Client: The target is TusB protein from Vibrionaceae.

Target sequence: MLHIVKSLNKLDLALQYRLNGDDILLVESATYAGNPKYYRHALLKRVLDNVFLLEEDVIARGILNLISDHISLISFDDFVELTAKHAQSISW

Starting minibinder: MSEEEVLEVPVSEELVEEILRLFEEVLRQIRSEAVARIIYRAVRKALERLAREGRSFRAVINMFSAVFDRAGLSGFPEFAREVFEAAERLASQ

This is the structural model for those sequences.
């Protein structure tokens, strides 16, 4: 399953629903969770291999220089491939 | 064939071209030709991969649902219905 998280306040709930093998894509305001100084950033550390940030949203919000080196940034093409990888997506 | 049965059927390469034709009509909602072309190319690449890998229509429908939502495109239920109808037409040949 793919979890598309649009807002920071839904990240905890998305992580509670996440099963092994689920991917998490952070978009819109939720991209701030990629900043190590975000107070709940540590929630991502156990799932880093499955967490992705949409690069265009990171750039549009001017936070590219704040994002952890450990979290993958993905393009729109990669987003389409990520949604195609999974049989279901949930938006948060 | 029921919608549930179609969702589990592998997508064929022949059907990819029909799906892309239907999606071109949806992309007319996008004012920028350059943006529409970027979306179309990304979707074509993913559909062709899904067909080569023998992936199910469930994956195709999931991909389009996410693309419509991200790109602000309207008419997903109608588009999905047209895709199901196209799949049934090709299966009857």
């Amino acid at each position: 399953m793919l979890h598309i998280v649009k807002s920071l306040n839904k990240l905890d709930l998305a992580l509670q629903y996440r099963l092994n093998g689920d991917d998490i894509l952070l978009v819109e305001s939720a991209t701030y969770a990629g900043n190590p100084k975000y107070y709940r950033h540590a929630l991502l550390k156990r799932v880093l291999d499955n967490v992705f940030l949409l690069e265009e949203d990171v750039i549009a919000r001017g936070i590219l220089n704040l994002i952890s080196d450990h979290i993958s940034l993905i393009s729109f093409d990669d987003f389409v491939e990520l949604t195609a990888k999974h049989a279901q997506s949930i938006s948060w | 064939m029921s919608e549930e049965e179609v969702l589990e059927v592998p997508v064929s390469e022949e059907l990819v071209e029909e799906i892309l034709r239907l999606f071109e009509e949806v992309l007319r909602q996008i004012r920028s030709e350059a943006v529409a072309r970027i979306i179309y190319r990304a979707v074509r690449k993913a559909l062709e991969r899904l067909a080569r890998e023998g992936r199910s229509f469930r994956a195709v429908i999931n991909m389009f649902s996410a693309v419509f939502d991200r790109a602000g495109l309207s008419g997903f239920p109608e588009f999905a219905r047209e895709v199901f109808e196209a799949a049934e037409r090709l299966a009857s040949q």

Consultant: All structures and outcomes here are computed, so "better" and "worse" reflect predictions, not measured affinities.

Client: What does the binder mutation V35R do? Val35, in helix 3, has no steady contact with the target.

Consultant: Predicted affinity rises. Arg35 forms a salt bridge with target Glu56, although binder Arg55 loses its hydrogen bond to the target's Lys85 backbone. The long, positive side chain probably reaches a charge that valine could not use. This candidate becomes the baseline.

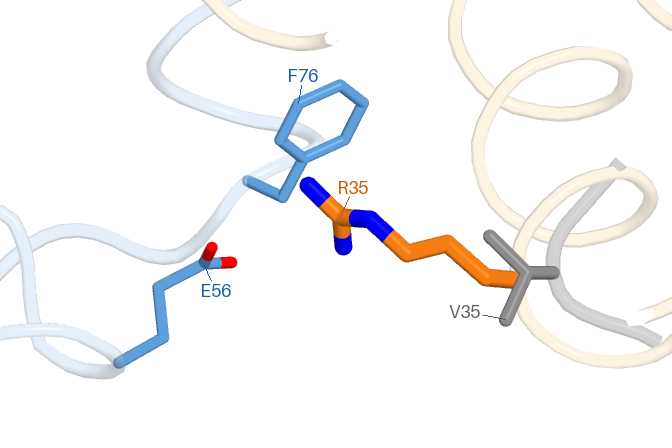
V35R near target Glu56 and Phe76, with the old side chain gray, the new one orange and target residues blue. Only one of the repeated predictions is pictured each time, with dashes for its possible hydrogen bonds; only those that persist from model to model count as bonds in the text.

Client: How about D69S, in helix 4, where Asp69 makes a salt bridge with target Lys6?

Consultant: It is predicted to weaken binding. Ser69 only grazes Lys6, and small gains elsewhere apparently cannot replace the charge pair. Asp69 stays.

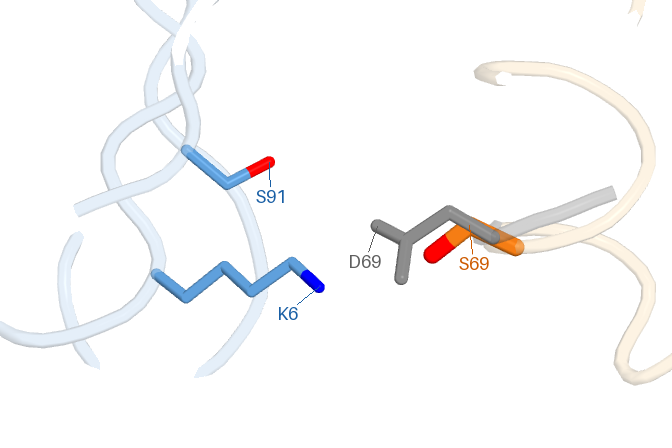
D69S with target Lys6 and Ser91.

Client: Asn62, in helix 4, hydrogen-bonds to the backbone of target Thr83, His86 and Ser89, and to the Ser89 side chain, while resting against Ala87 and Gln88. What happens with N62D?

Consultant: Predicted affinity falls sharply, so the baseline stands. Asp62 holds on to Gln88 and Ser89 but loses the bonds to Thr83 and His86. Asparagine's amide both donates and accepts hydrogen bonds, whereas charged aspartate only accepts, which likely leaves backbone carbonyls without a partner.

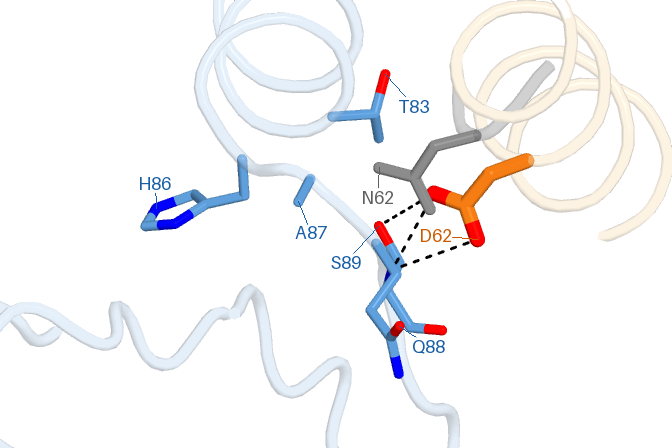
N62D with target Thr83, His86, Ala87, Gln88 and Ser89.

Client: And V43P? Val43, in helix 3, just brushes target Val80.

Consultant: Predicted affinity is about the same. Pro43 sits against Val80 and binder Arg41 pairs with target Asp77, but binder Ile39 leaves target Phe76. These shifts may cancel out. Proline often disrupts helices, yet no net cost appears here. Val43 is retained.

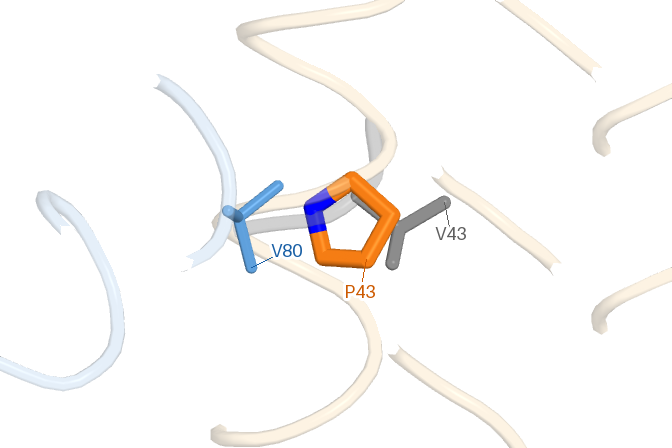
V43P beside target Val80.

Client: Ala42, also in helix 3, lies against target Phe76, Asp77 and Val80. How does A42R fare?

Consultant: Predicted affinity is far lower, and the mutation is dropped. Arg42 pairs with target Glu56 and still touches Phe76, but the binder shifts, losing contacts made by its Ile39, Leu50 and Asn62. Alanine's small size probably permits a close fit that new salt bridges cannot make up for.

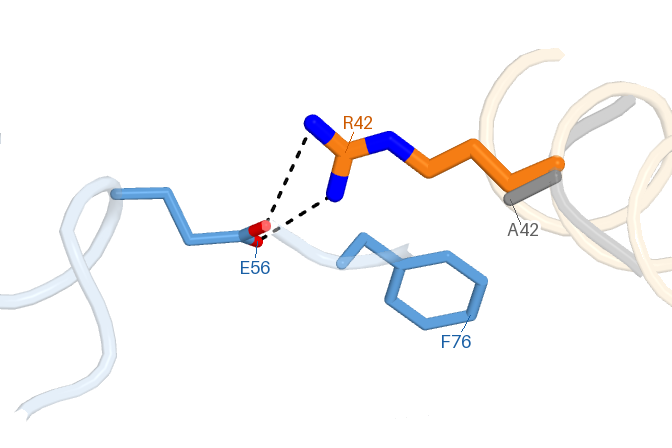
A42R with target Glu56 and Phe76, the old binder overlaid on the new pose.

Client: What about K45R? Lys45, in helix 3, has only slight contact with target Glu81.

Consultant: Predicted affinity holds steady. Arg45 skims target Asp77 and Glu81 without forming a salt bridge, which suggests that nearby opposite charge is not enough. The baseline keeps lysine.

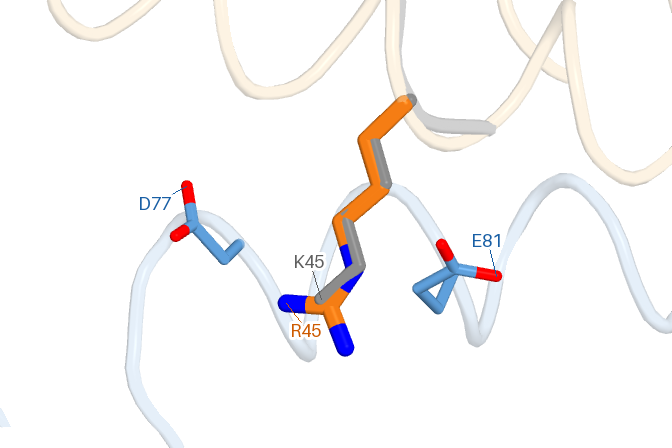
K45R near target Asp77 and Glu81.

Client: Back at Asn62, with its hydrogen bonds to target Thr83, His86 and Ser89, what does N62I give?

Consultant: A large decrease in predicted affinity. Ile62 touches only target Gln88, and its hydrocarbon side chain cannot hydrogen-bond. Taken with the aspartate result, this suggests that the site needs the amide's bonding pattern, beyond similar size or polarity. Asn62 remains.

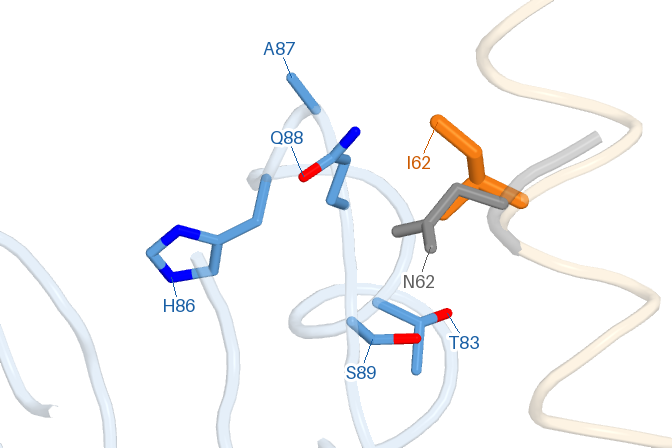
N62I with target Thr83, His86, Ala87, Gln88 and Ser89.

Client: Val67, in helix 4, lightly touches target Phe79 and Val80. What comes of V67F?

Consultant: Predicted affinity drops steeply, and the candidate is set aside. Its placement on the target is too uncertain to read contacts from. The ring may be too bulky for the space, but that is conjecture.

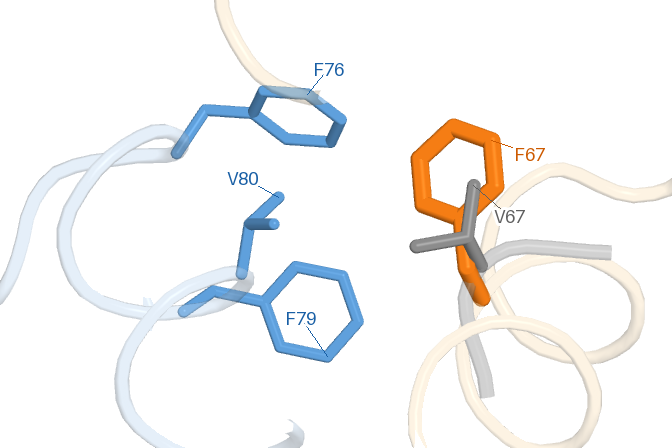
V67F with target Phe76, Phe79 and Val80.

Client: Arg70, in helix 4, lies along target Leu54 and Phe79 and forms salt bridges with Glu56 and Asp57. What is the effect of R70T?

Consultant: It is predicted to weaken binding greatly, so arginine stays. Of those partners, Thr70 keeps only Phe79. Short and neutral, it seems unable either to cover Leu54 or to engage the acidic pair.

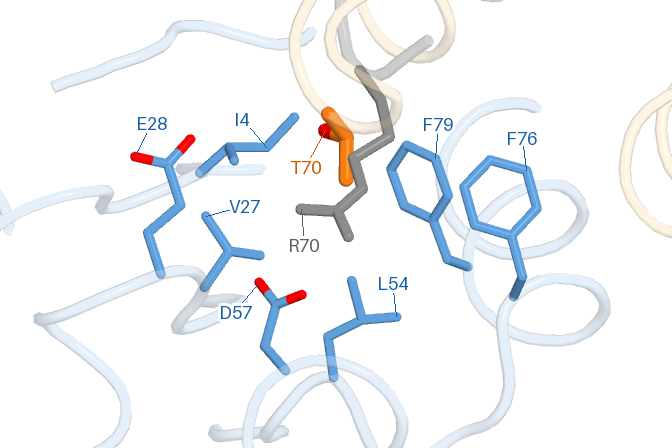
R70T with target residues including Leu54, Asp57 and Phe79.

Client: And R70W, replacing the same arginine and its mix of packing and salt bridges?

Consultant: Predicted affinity is again much lower than the baseline's, and the mutation is discarded. Trp70 presses against target Leu54, Glu56, Phe76 and Phe79, but both salt bridges are gone. Broad packing apparently cannot substitute for positive charge here.

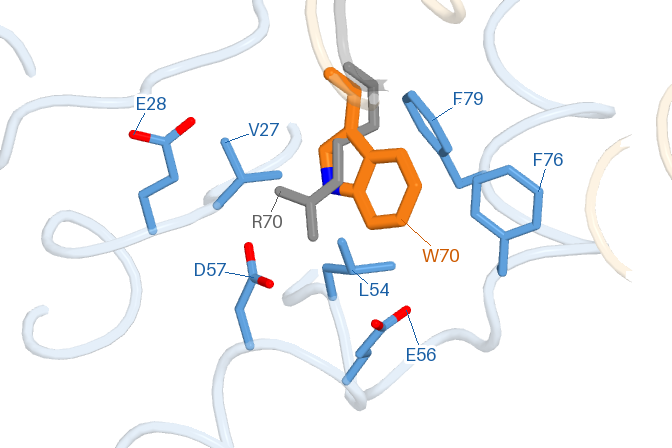
R70W with target residues including Leu54, Glu56, Phe76 and Phe79.

Client: What does M63N do? Met63, in helix 4, rests on target Val80 and Ala84.

Consultant: Predicted affinity decreases greatly. Asn63 gives up that packing and hydrogen-bonds to the backbone of target Thr83 and His86, while binder Asn62 loses its bonds to those same residues. The new amide seems to compete with its neighbor while leaving a nonpolar patch poorly covered. Methionine is kept.

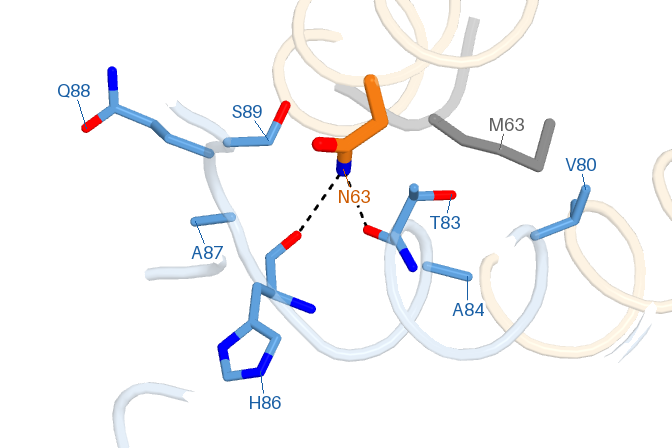
M63N with target residues including Val80, Thr83, Ala84 and His86.

Client: Leu50, in helix 3, also contacts target Ala84. How does L50M compare?

Consultant: Predicted affinity is lower, so Leu50 stays. Met50 still touches Ala84, and binder Arg55 even regains its bond to the target's Lys85 backbone. The contacts don't explain the decline, though methionine's greater flexibility could play a part.

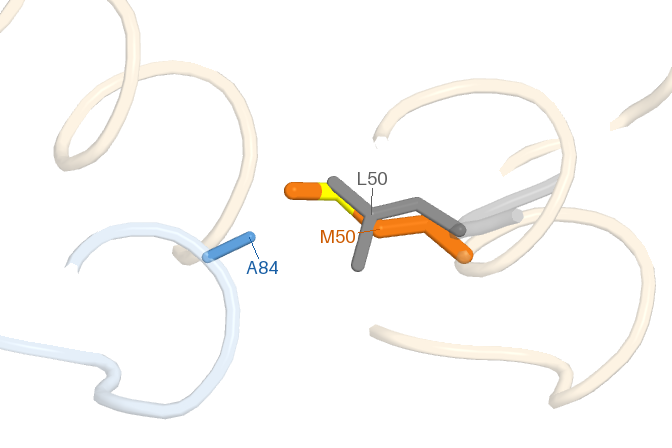
L50M beside target Ala84.

Client: What about R70K, given that Arg70 pairs with target Glu56 and Asp57 and covers Leu54 and Phe79?

Consultant: Predicted affinity falls, though less than with threonine or tryptophan. Lys70 preserves the packing and the Asp57 bridge but misses Glu56. A long, positive side chain seems to do part of the job, while arginine's wider tip can span both acids. The baseline is unchanged.

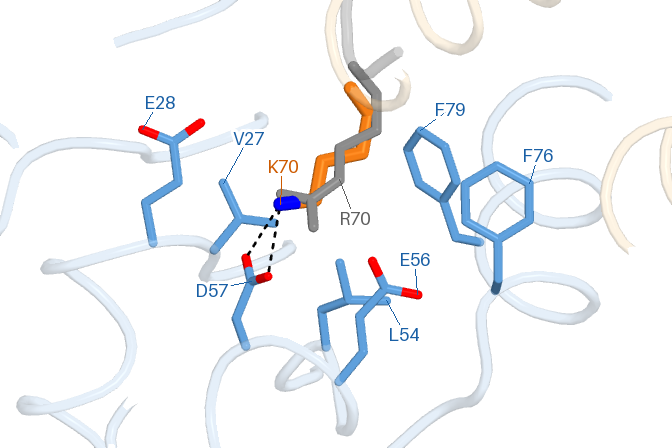
R70K with target residues including Leu54, Glu56, Asp57 and Phe79.

Client: Ile38, in helix 3, makes only glancing contact with target Phe76 and Asp77. What happens with I38Q?

Consultant: Predicted affinity increases. Gln38 settles against Phe76, as does binder Arg35, and binder Arg55 recovers its bond to the target's Lys85 backbone. Glutamine's longer reach may let it lie on the ring while its polar tip suits the exposed edge. The baseline now carries V35R/I38Q.

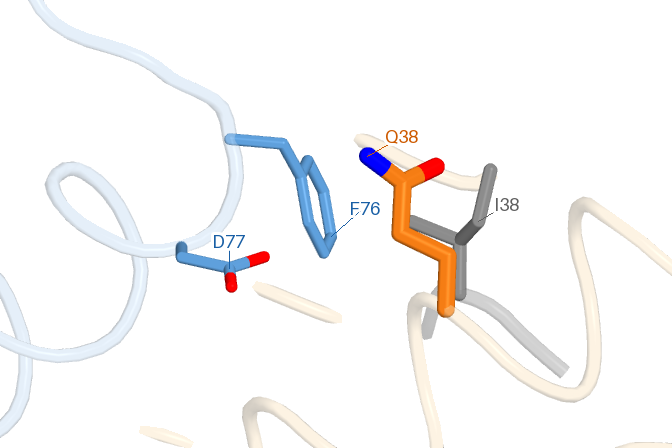
I38Q with target Phe76 and Asp77.

Client: And K45H, where the lysine scarcely meets target Glu81?

Consultant: Predicted affinity is essentially unchanged, and lysine is retained. His45 is just as loosely engaged with Glu81. Since lysine, arginine and histidine perform alike, this position probably contributes little.

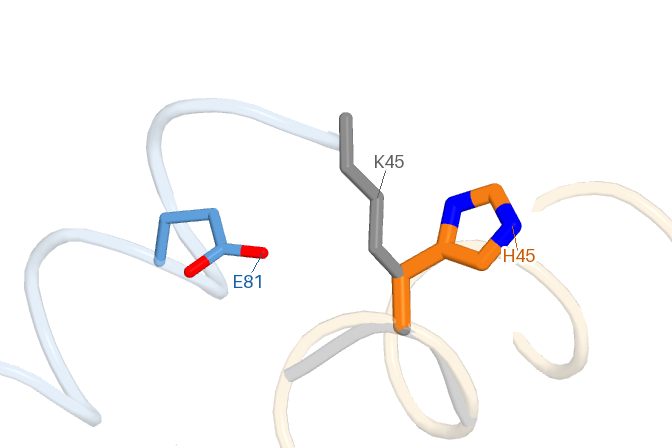
K45H near target Glu81.

Client: Ala59, in helix 4, grazes target Ala84 and His86. What does A59N bring?

Consultant: It is predicted to strengthen binding. Asn59 hydrogen-bonds to the backbone of target Ala84 and Lys85, and binder Asn62 adds packing against His86, although binder Arg55 lets go of Ala84. Carbonyls at a helix end often lack partners, which likely makes an amide useful here. A59N joins the baseline.

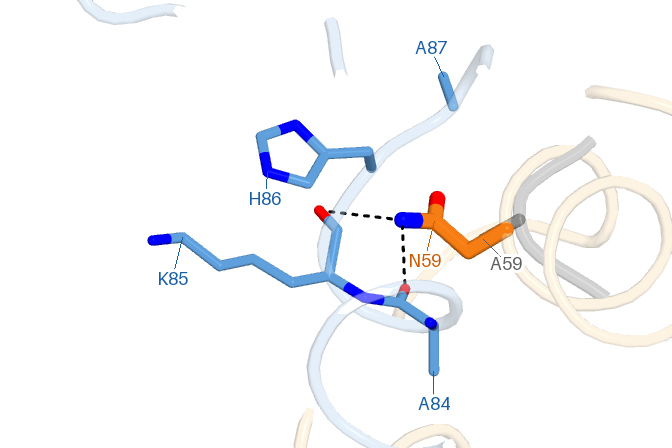
A59N with target Ala84, Lys85, His86 and Ala87.

Client: How does I39V turn out? Ile39, in helix 3, leans on target Phe76.

Consultant: Predicted affinity barely moves. Val39 maintains that contact, so isoleucine's extra carbon appears dispensable. The baseline keeps Ile39.

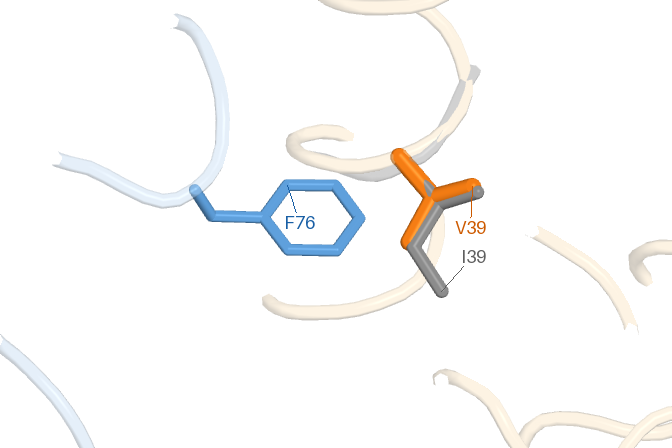
I39V beside target Phe76.

Client: And V43I, at the valine that just brushes target Val80?

Consultant: Predicted affinity stays level, and the mutation is not adopted. Ile43 is no more engaged with Val80, and binder Val67 loses its contact there. As with proline, the position appears tolerant but offers no gain.

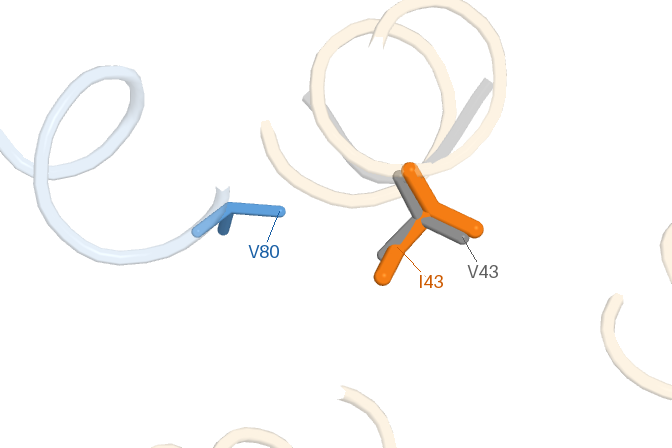
V43I beside target Val80.

Client: Which design comes out best overall?

Consultant: The one carrying V35R/I38Q/A59N. Its predicted affinity is far higher than the starting design's, and its interface is modelled with confidence.

Final sequence: MSEEEVLEVPVSEELVEEILRLFEEVLRQIRSEARARQIYRAVRKALERLAREGRSFRNVINMFSAVFDRAGLSGFPEFAREVFEAAERLASQ

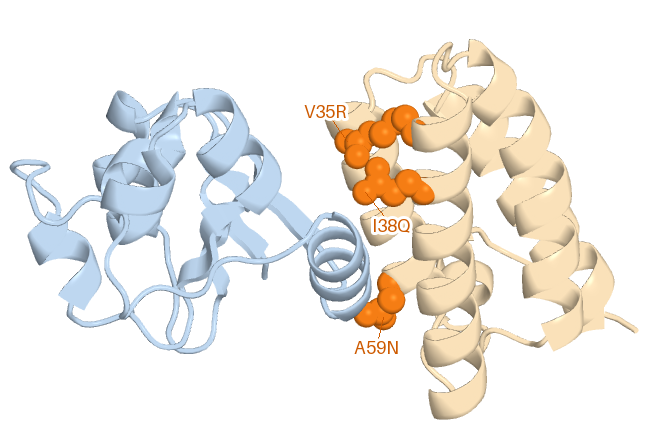
The whole final complex, with the target pale blue, the binder pale orange and side chains that differ from the start as orange spheres.

Client: So what does this target want from a binder?

Consultant: The predictions favor a close-fitting nonpolar center with precise polar contacts around it. In the center, binder Ala42, Met63, Ala66 and Val67 cover the target helix bearing Phe76, Phe79, Val80, Thr83 and Ala84. Position 42 is best kept small, 63 nonpolar and 67 modest in size, with leucine preferred over methionine at 50.

Where that target helix ends and runs on to Ser89, the predictions favor asparagines at binder positions 59 and 62, bonding to the backbone. At the target's acidic Glu56 and Asp57, they favor Arg70, backed by Arg35 on Glu56. Binder Asp69 complements target Lys6, and Gln38 adds cover on target Phe76. Binder Arg41 and Arg49 also pair with target Asp77 and Glu81, though neither is tested by mutation.

Binder positions 39, 43 and 45 tolerate the substitutions tried, without benefit. The changes to avoid, by these predictions, are bulk at 42 or 67, an amide at 63 that competes with Asn62, and replacing Asn62, Asp69 or Arg70. At 62 and 70, even a close chemical relative lowers predicted affinity.